Changing a nanobody at the surface of a bacterial toxin

The target, a toxin from Gammaproteobacteria or possibly one domain of it: MLEIKIRPLARKDLVEIWRYTAKTWGQPQADLYVTNISTQVSKLADNPTMGRSVDEIFTNCRLYPCGRHILLYQVAHQSLEIVRVLHQSMDVASQPLA

The starting nanobody, numbered sequentially rather than by an antibody scheme: QVQLVESGGGLVQPGGSLRLSCAASGIPLSKSAMGWYRQAPGKQRELVARSFEPLFTIYADSVKGRFTISRDNDKSTVYLQMNSLKPEDTAVYYCNIRVVNEQGQLYEDSWGQGTQVTVSS

Computed backbone of the complex, before any changes:
Amino acid sequence: MLEIKIRPLARKDLVEIWRYTAKTWGQPQADLYVTNISTQVSKLADNPTMGRSVDEIFTNCRLYPCGRHILLYQVAHQSLEIVRVLHQSMDVASQPLA
Amino acid sequence: QVQLVESGGGLVQPGGSLRLSCAASGIPLSKSAMGWYRQAPGKQRELVARSFEPLFTIYADSVKGRFTISRDNDKSTVYLQMNSLKPEDTAVYYCNIRVVNEQGQLYEDSWGQGTQVTVSS
Repeated sequence: MLEIKIRPLARKDLVEIWRYTAKTWGQPQADLYVTNISTQVSKLADNPTMGRSVDEIFTNCRLYPCGRHILLYQVAHQSLEIVRVLHQSMDVASQPLA
Repeated sequence: QVQLVESGGGLVQPGGSLRLSCAASGIPLSKSAMGWYRQAPGKQRELVARSFEPLFTIYADSVKGRFTISRDNDKSTVYLQMNSLKPEDTAVYYCNIRVVNEQGQLYEDSWGQGTQVTVSS
């Protein structure tokens, strides 16, 4: 299983997802939704090729759908790095990765 | 049966510190979201800190920079280090664990009985 790393922008994405979900549907639902994301990230660390390659858009990136969001991630030799967590309606190509 | 036992509460003066502990038993030590909530008299229970390993931690705005959640996996224990305490932090503090099953459904939603924290001048 690869070591999981979360980029600062991805961490901000996750906090905003939790806060929005909590405000809209309550904190138990926000916890459930984000815990599901955490579970999927752990599964990706076990099998990092589950996501679709988007190397043509961002070098060495993959996408994996999770609920109403998409995990954008990179695989290094010792780690799985979550680059962003974007809503499924967003244009991935236009998003910053820093 | 999952059991959560909070400890470390007490009476402290404003500006003081406390460290709360939540010992978990009866649960497989898989990755889980553990957190602290609090309820003051006449108020609804509110989130204080929530850890979503391995992703991130959320803190309520009112406690950012003063409280720190941490975990000791070997002891199945979650901690809340509370610094620079204010009278408004007075509440019963509850530990909570939430785990989802493989179908993404809530598998476990357990609460402790709470520990009282009182901050008074």

The site is mostly helical. At the start, the binder's CDR2 lies along a largely nonpolar surface that includes target L14, V15, W18, V34 and I37, while CDR3 meets target P28, L32 and T35. Binder R50 and R98 both form salt bridges with target D31.

All structures and binding effects described here are computed, not measured. Each candidate is compared with the template, the best design so far, and its changes are carried forward only if it ranks better.

1. What does Q105M, in CDR3, do? Result: The candidate ranks about the same. Glutamine and methionine both only graze target L32, so a more hydrophobic side chain probably has little to bury here.

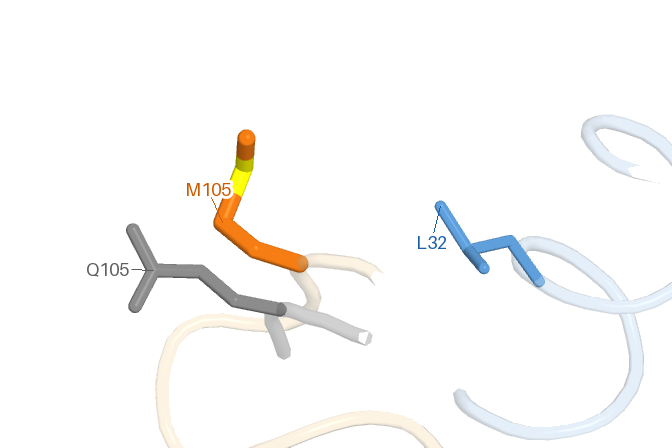
Q105M beside target L32, with the old side chain gray, the new one orange and target residues blue, as in all the close-ups. Here and below, any dashes link polar atoms that lie close in one sampled model; a bond that most other predictions lack is treated as absent in the text.

2. How does F56Y, in CDR2, compare? Result: It ranks worse. Tyrosine keeps phenylalanine's contacts with target R11, L14, V15 and V34 and adds a hydrogen bond to the L14 backbone. However, binder L55 loses target I6, and binder G104 loses its backbone hydrogen bond to target N36. Accommodating the hydroxyl may cost more than its bond returns.

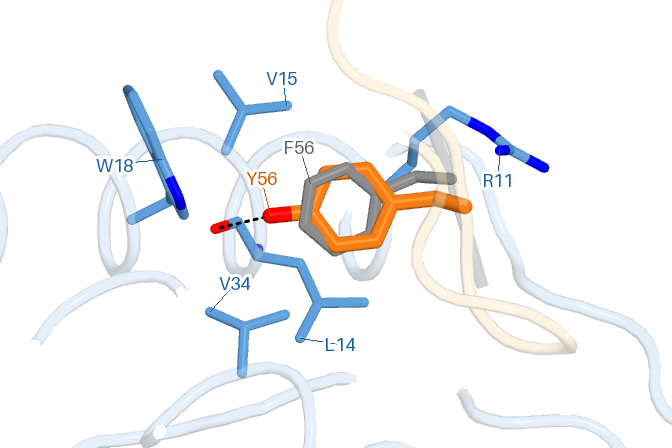
F56Y among target R11, L14, V15, W18 and V34.

3. What follows from G104L with L106S, both in CDR3? Result: The score is essentially level. Leucine 104 gives up glycine's bond to target N36, and position 106 skims target L32 as before. Elsewhere, binder F56, I58 and E102 gain target W18, V15 and T35 respectively, while L55 loses target V41. The N36 bond appears dispensable, at least with these gains.

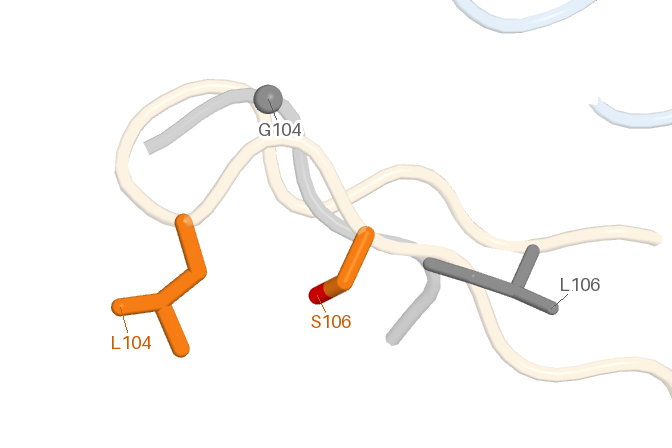
G104L and L106S, with the old binder laid onto the new pose and no target residue near enough to draw.

4. How does F56Y fare together with I58L, also in CDR2? Result: The pair roughly ties with the template. Tyrosine makes the same contacts as in candidate 2, with the same losses elsewhere. Leucine 58 touches target V15 as well as W18, where isoleucine meets only W18, and binder A33, P54 and L106 also gain contacts. Since F56Y alone is inferior, I58L seems to compensate, perhaps by covering more nonpolar surface.

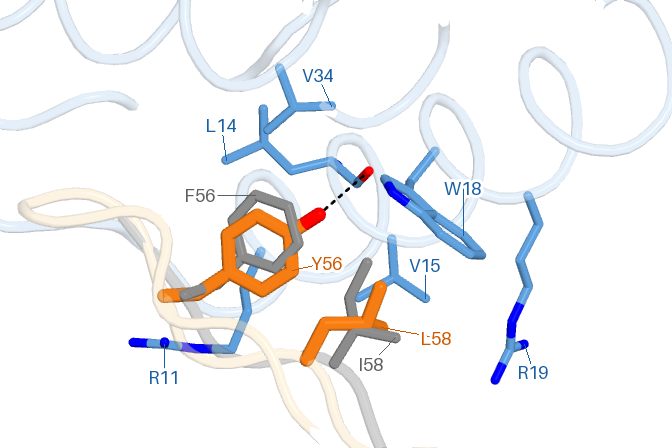
F56Y and I58L with target R11, L14, V15, W18, R19 and V34.

5. What about F56Q with L106I? Result: This candidate is far inferior by the score. Glutamine retains target R11 but loses L14, V15 and V34, while isoleucine 106 settles against target P28. The binder's contacts with target I6 and N36 also go. A polar amide is a poor partner for a hydrophobic patch and is the likelier cause, though neither change is tested alone.

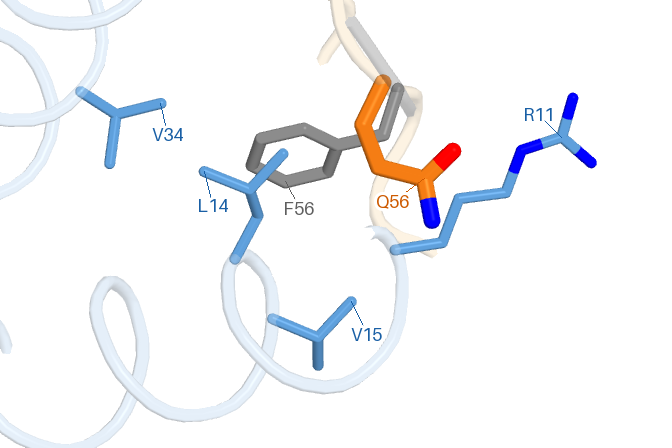
F56Q with target R11, L14, V15 and V34.

6. Where does F52N, in CDR2, place the design? Result: The ranking hardly moves. Phenylalanine rests against target W18, D31 and V34; asparagine keeps V34 and forms a hydrogen bond with T35. Binder F56 picks up target W18, while L55 trades target I6 and V41 for a backbone bond to R11. New polar bonds and help from a neighbour may offset the missing ring.

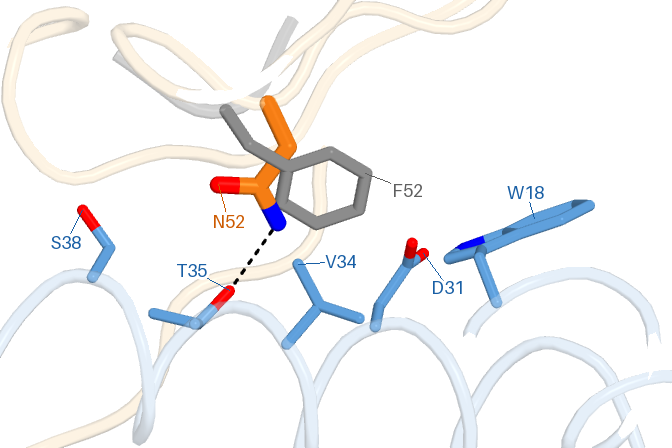
F52N with target W18, D31, V34, T35 and S38.

7. What happens with L55Y in CDR2 and R98N in CDR3? Result: The design ranks worse. Leucine nestles among target I6, L14, I37, S38 and V41, whereas tyrosine reaches only I4. Asparagine 98, short and neutral, loses arginine's salt bridge to target D31 and its contact with P28. Either loss could explain the decline.

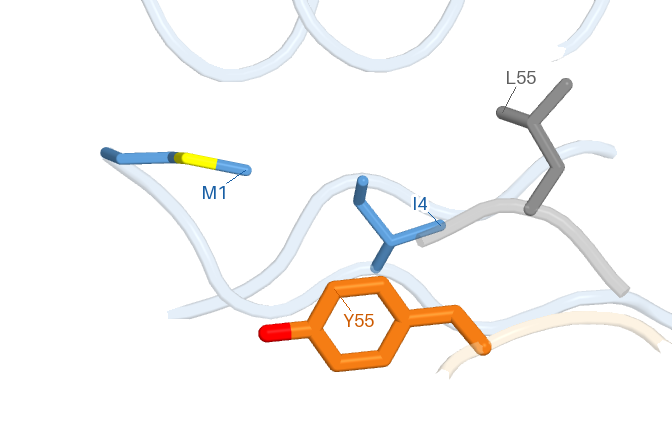
L55Y near target M1 and I4, with the old binder laid onto the new pose.

8. How does F52M compare? Result: It scores about even. Methionine keeps target D31 and V34 but leaves W18, which binder R50 and F56 now touch. As with asparagine, neighbours cover the tryptophan, suggesting that position 52 need not be aromatic.

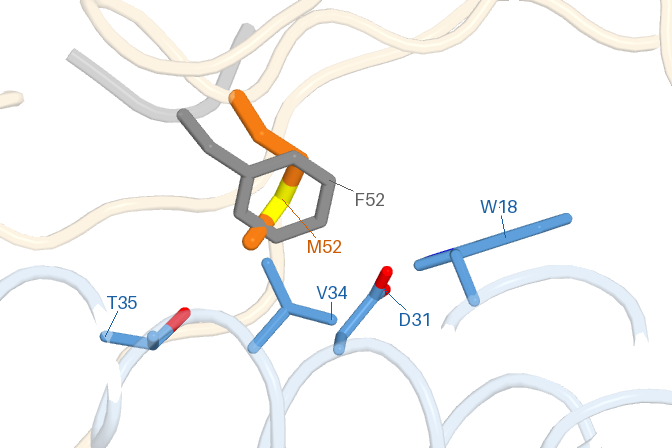
F52M with target W18, D31, V34 and T35.

9. What does F56Y do alongside V100S in CDR3? Result: The candidate is inferior by the score. Tyrosine again bonds to the target's L14 backbone, and the I6 and N36 contacts again disappear. Serine 100 keeps target L32 but loses valine's contact with T35. F56Y already ranks worse alone, so serine's share is unclear.

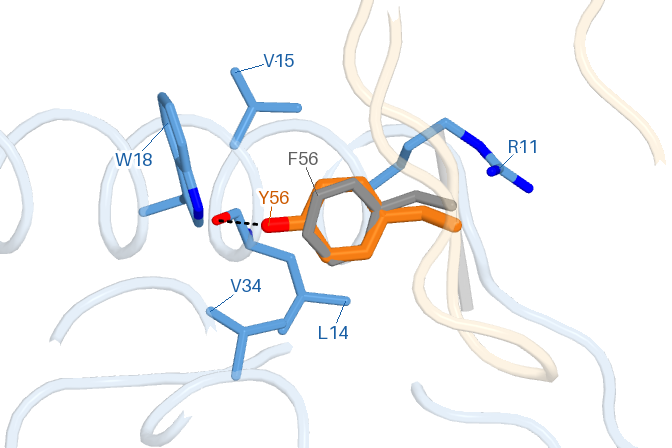
F56Y with target R11, L14, V15, W18 and V34.

10. How do R50E and L55Y, both in CDR2, fare? Result: They rank far worse. Glutamate replaces the salt bridge to target D31 with two negative charges close together. Tyrosine 55 abandons leucine's hydrophobic niche and only brushes target R11. Repulsion and lost packing probably both contribute.

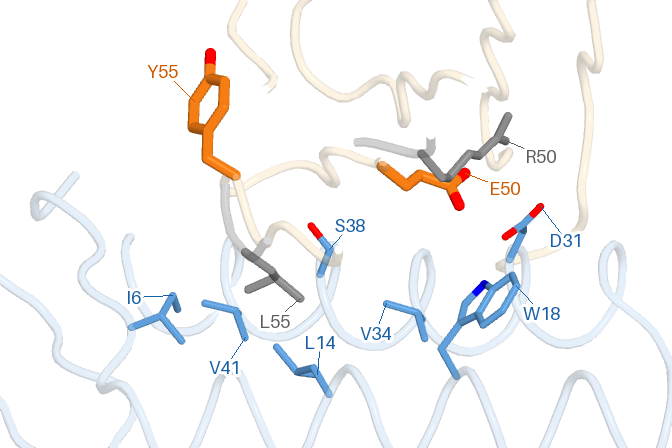
R50E and L55Y with target I6, L14, W18, D31, V34, S38 and V41.

11. What comes of F56V with V100I? Result: The pair ranks better and becomes the template. Valine 56 keeps target R11 and L14 while releasing V15 and V34. Isoleucine 100 meets target L32 and T35 as valine does, with one more carbon to bury, and binder framework residue Y37 gains target Q27. A compact hydrophobic residue at 56 or fuller packing at 100 may help, but the two effects cannot be separated.

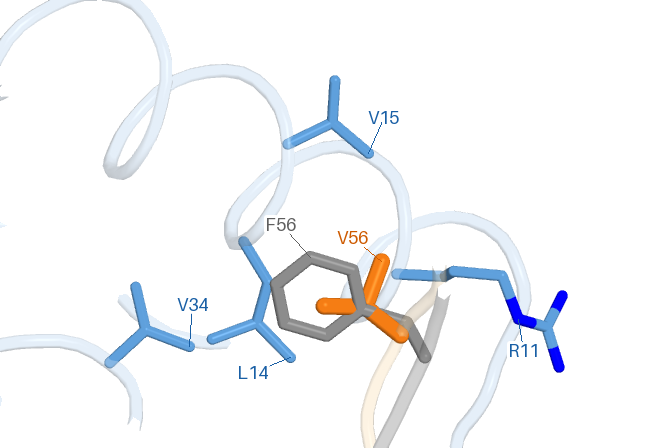
F56V with target R11, L14, V15 and V34.

12. What is the effect of I58W with Q105E? Result: By the score, it is far inferior. Isoleucine 58 in this template touches target V15 and W18; tryptophan holds only W18, and neighbouring binder Y59 loses its backbone hydrogen bond to target R19. Position 105 stays at the fringe of target L32. The bulky ring is the more plausible culprit, although the added negative charge may matter too.

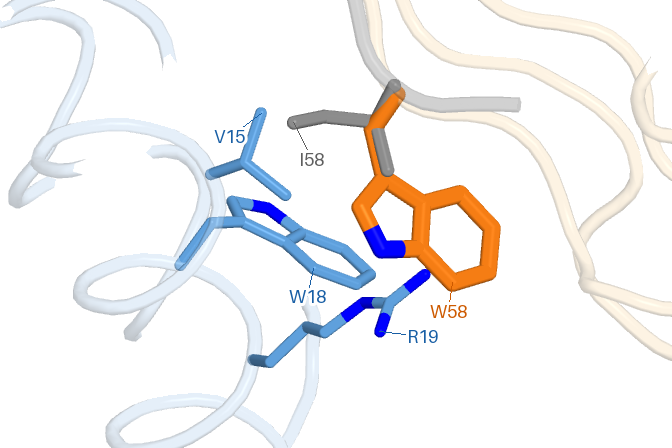
I58W with target V15, W18 and R19.

13. How does I58M with I100Y compare? Result: This combination ranks worse. Methionine preserves the contacts with target V15 and W18. Tyrosine 100 keeps target L32 but leaves T35, touching D31 and bonding to the P28 backbone instead. The pose shifts, and binder L55 slips off target L14 and I37 toward I4. The large ring may be displacing the binder, though methionine could share the blame.

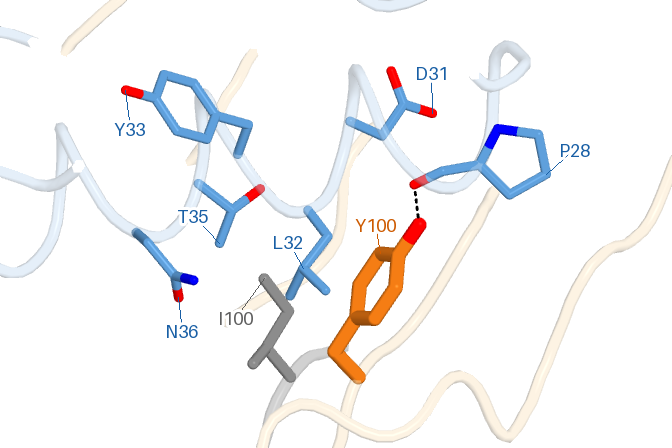
I100Y with target P28, D31, L32, Y33, T35 and N36.

14. What does M34V, in the binder's CDR1, do? Result: It is superior by the score and joins the template. Neither side chain makes lasting contact with the target, and the only interface difference is that binder R50 lies less closely against target D31. The contacts do not explain the gain. This position usually faces the nanobody's core, so an effect on loop support is possible.

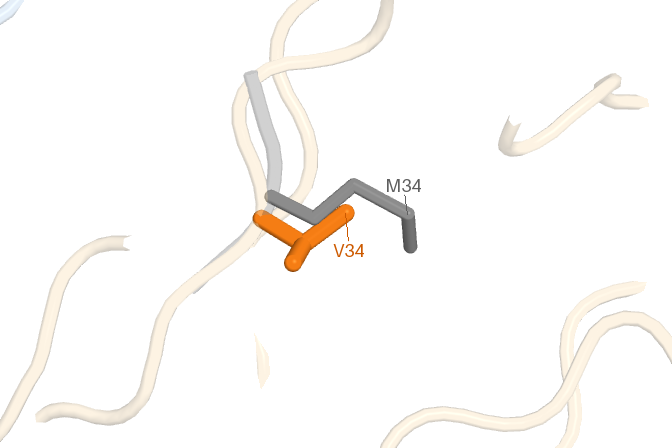
M34V in the binder, with no target residue near enough to draw.

15. Where do L55F and I100L land? Result: They rank far worse. Phenylalanine keeps target L14, I37 and S38, swaps V41 for I6 and adds a backbone bond to R11. Leucine 100 meets target L32 and T35, just as isoleucine does. Such similar contacts do not account for the drop; side-chain shape at either position may be responsible.

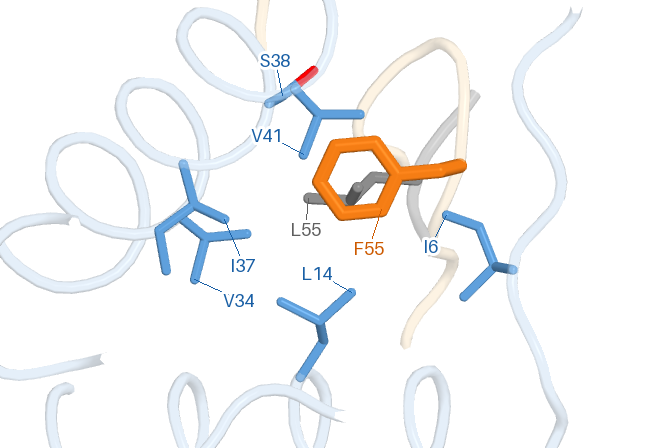
L55F with target I6, L14, V34, I37, S38 and V41.

16. What about V56I with I58D? Result: The candidate is far inferior by the score. Isoleucine 56 adds target V15 to R11 and L14. Aspartate 58 leaves target W18 for a salt bridge with R19, while binder D61 loses its own bridge to that arginine. The likely cost is giving up hydrophobic packing for an ion pair that merely replaces another, though V56I is not tested alone.

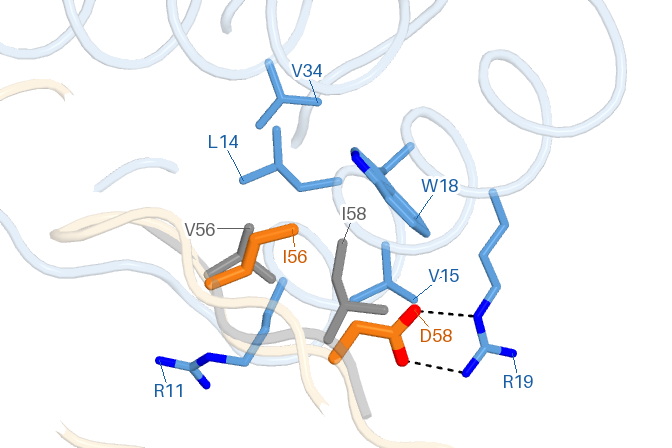
V56I and I58D with target R11, L14, V15, W18, R19 and V34.

17. What follows from P54R in CDR2 and Y107T in CDR3? Result: The design ranks better, and both changes are kept. Proline rests against target I4, whereas arginine lightly brushes M1, I4, I6 and S42. Position 107 stays off the target. Binder R50 gains target W18, while L55 loses target I37 and V41. These contacts offer no clear explanation, and neither change can take the credit alone.

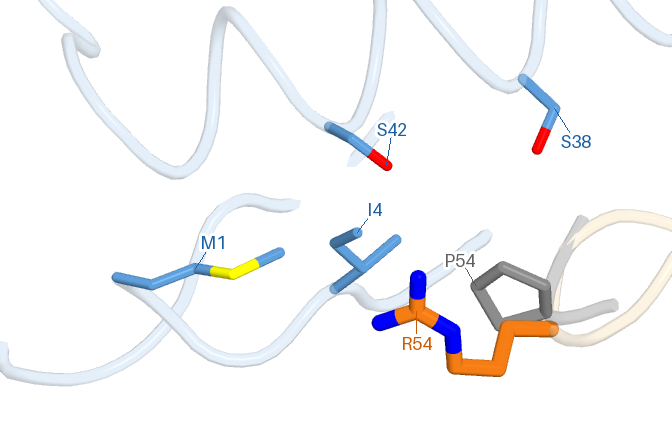
P54R with target M1, I4, S38 and S42.

Candidate 17 is the best overall. It carries M34V, P54R, F56V, V100I and Y107T, ranks far better than the start, and has a confidently predicted interface.

Its sequence: QVQLVESGGGLVQPGGSLRLSCAASGIPLSKSAVGWYRQAPGKQRELVARSFERLVTIYADSVKGRFTISRDNDKSTVYLQMNSLKPEDTAVYYCNIRVINEQGQLTEDSWGQGTQVTVSS

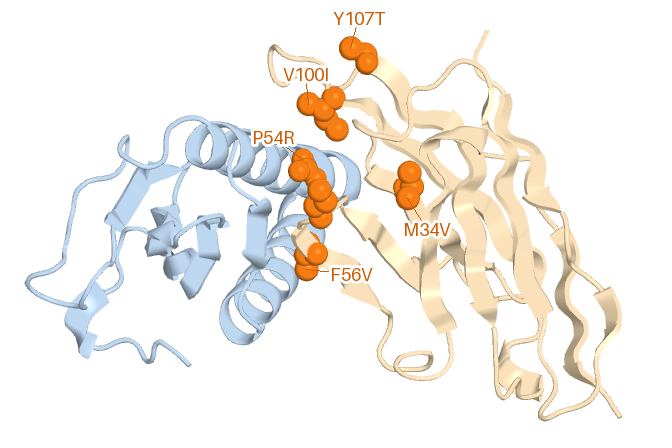
The final complex, with the target pale blue, the binder pale orange and the side chains that differ from the start as orange spheres.

For this target, the predictions favor moderately sized aliphatic side chains along the helical surface: binder L55 against target L14 and S38, V56 against L14, I58 against V15 and W18, and I100 against L32 and T35. Leucine also appears acceptable at 58. Binder L47 and F52 help cover target W18, although 52 tolerates asparagine or methionine.

The favored polar arrangement keeps binder R50 and R98 paired with target D31, binder D61 and the Y59 backbone engaged with target R19, and binder Y37 bonded to target Q27. Positions 104 to 106 seem fairly permissive. Valine at binder 34 is favored without touching the target, as is the combination of R54 and T107.

The predictions argue against tyrosine at 56 on its own. With less certainty, since these changes come in pairs, they also disfavor aromatic rings at 55, 58 or 100, glutamine at 56, aspartate at 58, and removing or reversing a positive charge beside target D31. An added hydrogen bond or salt bridge does not by itself promise stronger predicted binding, especially when hydrophobic packing is lost in exchange.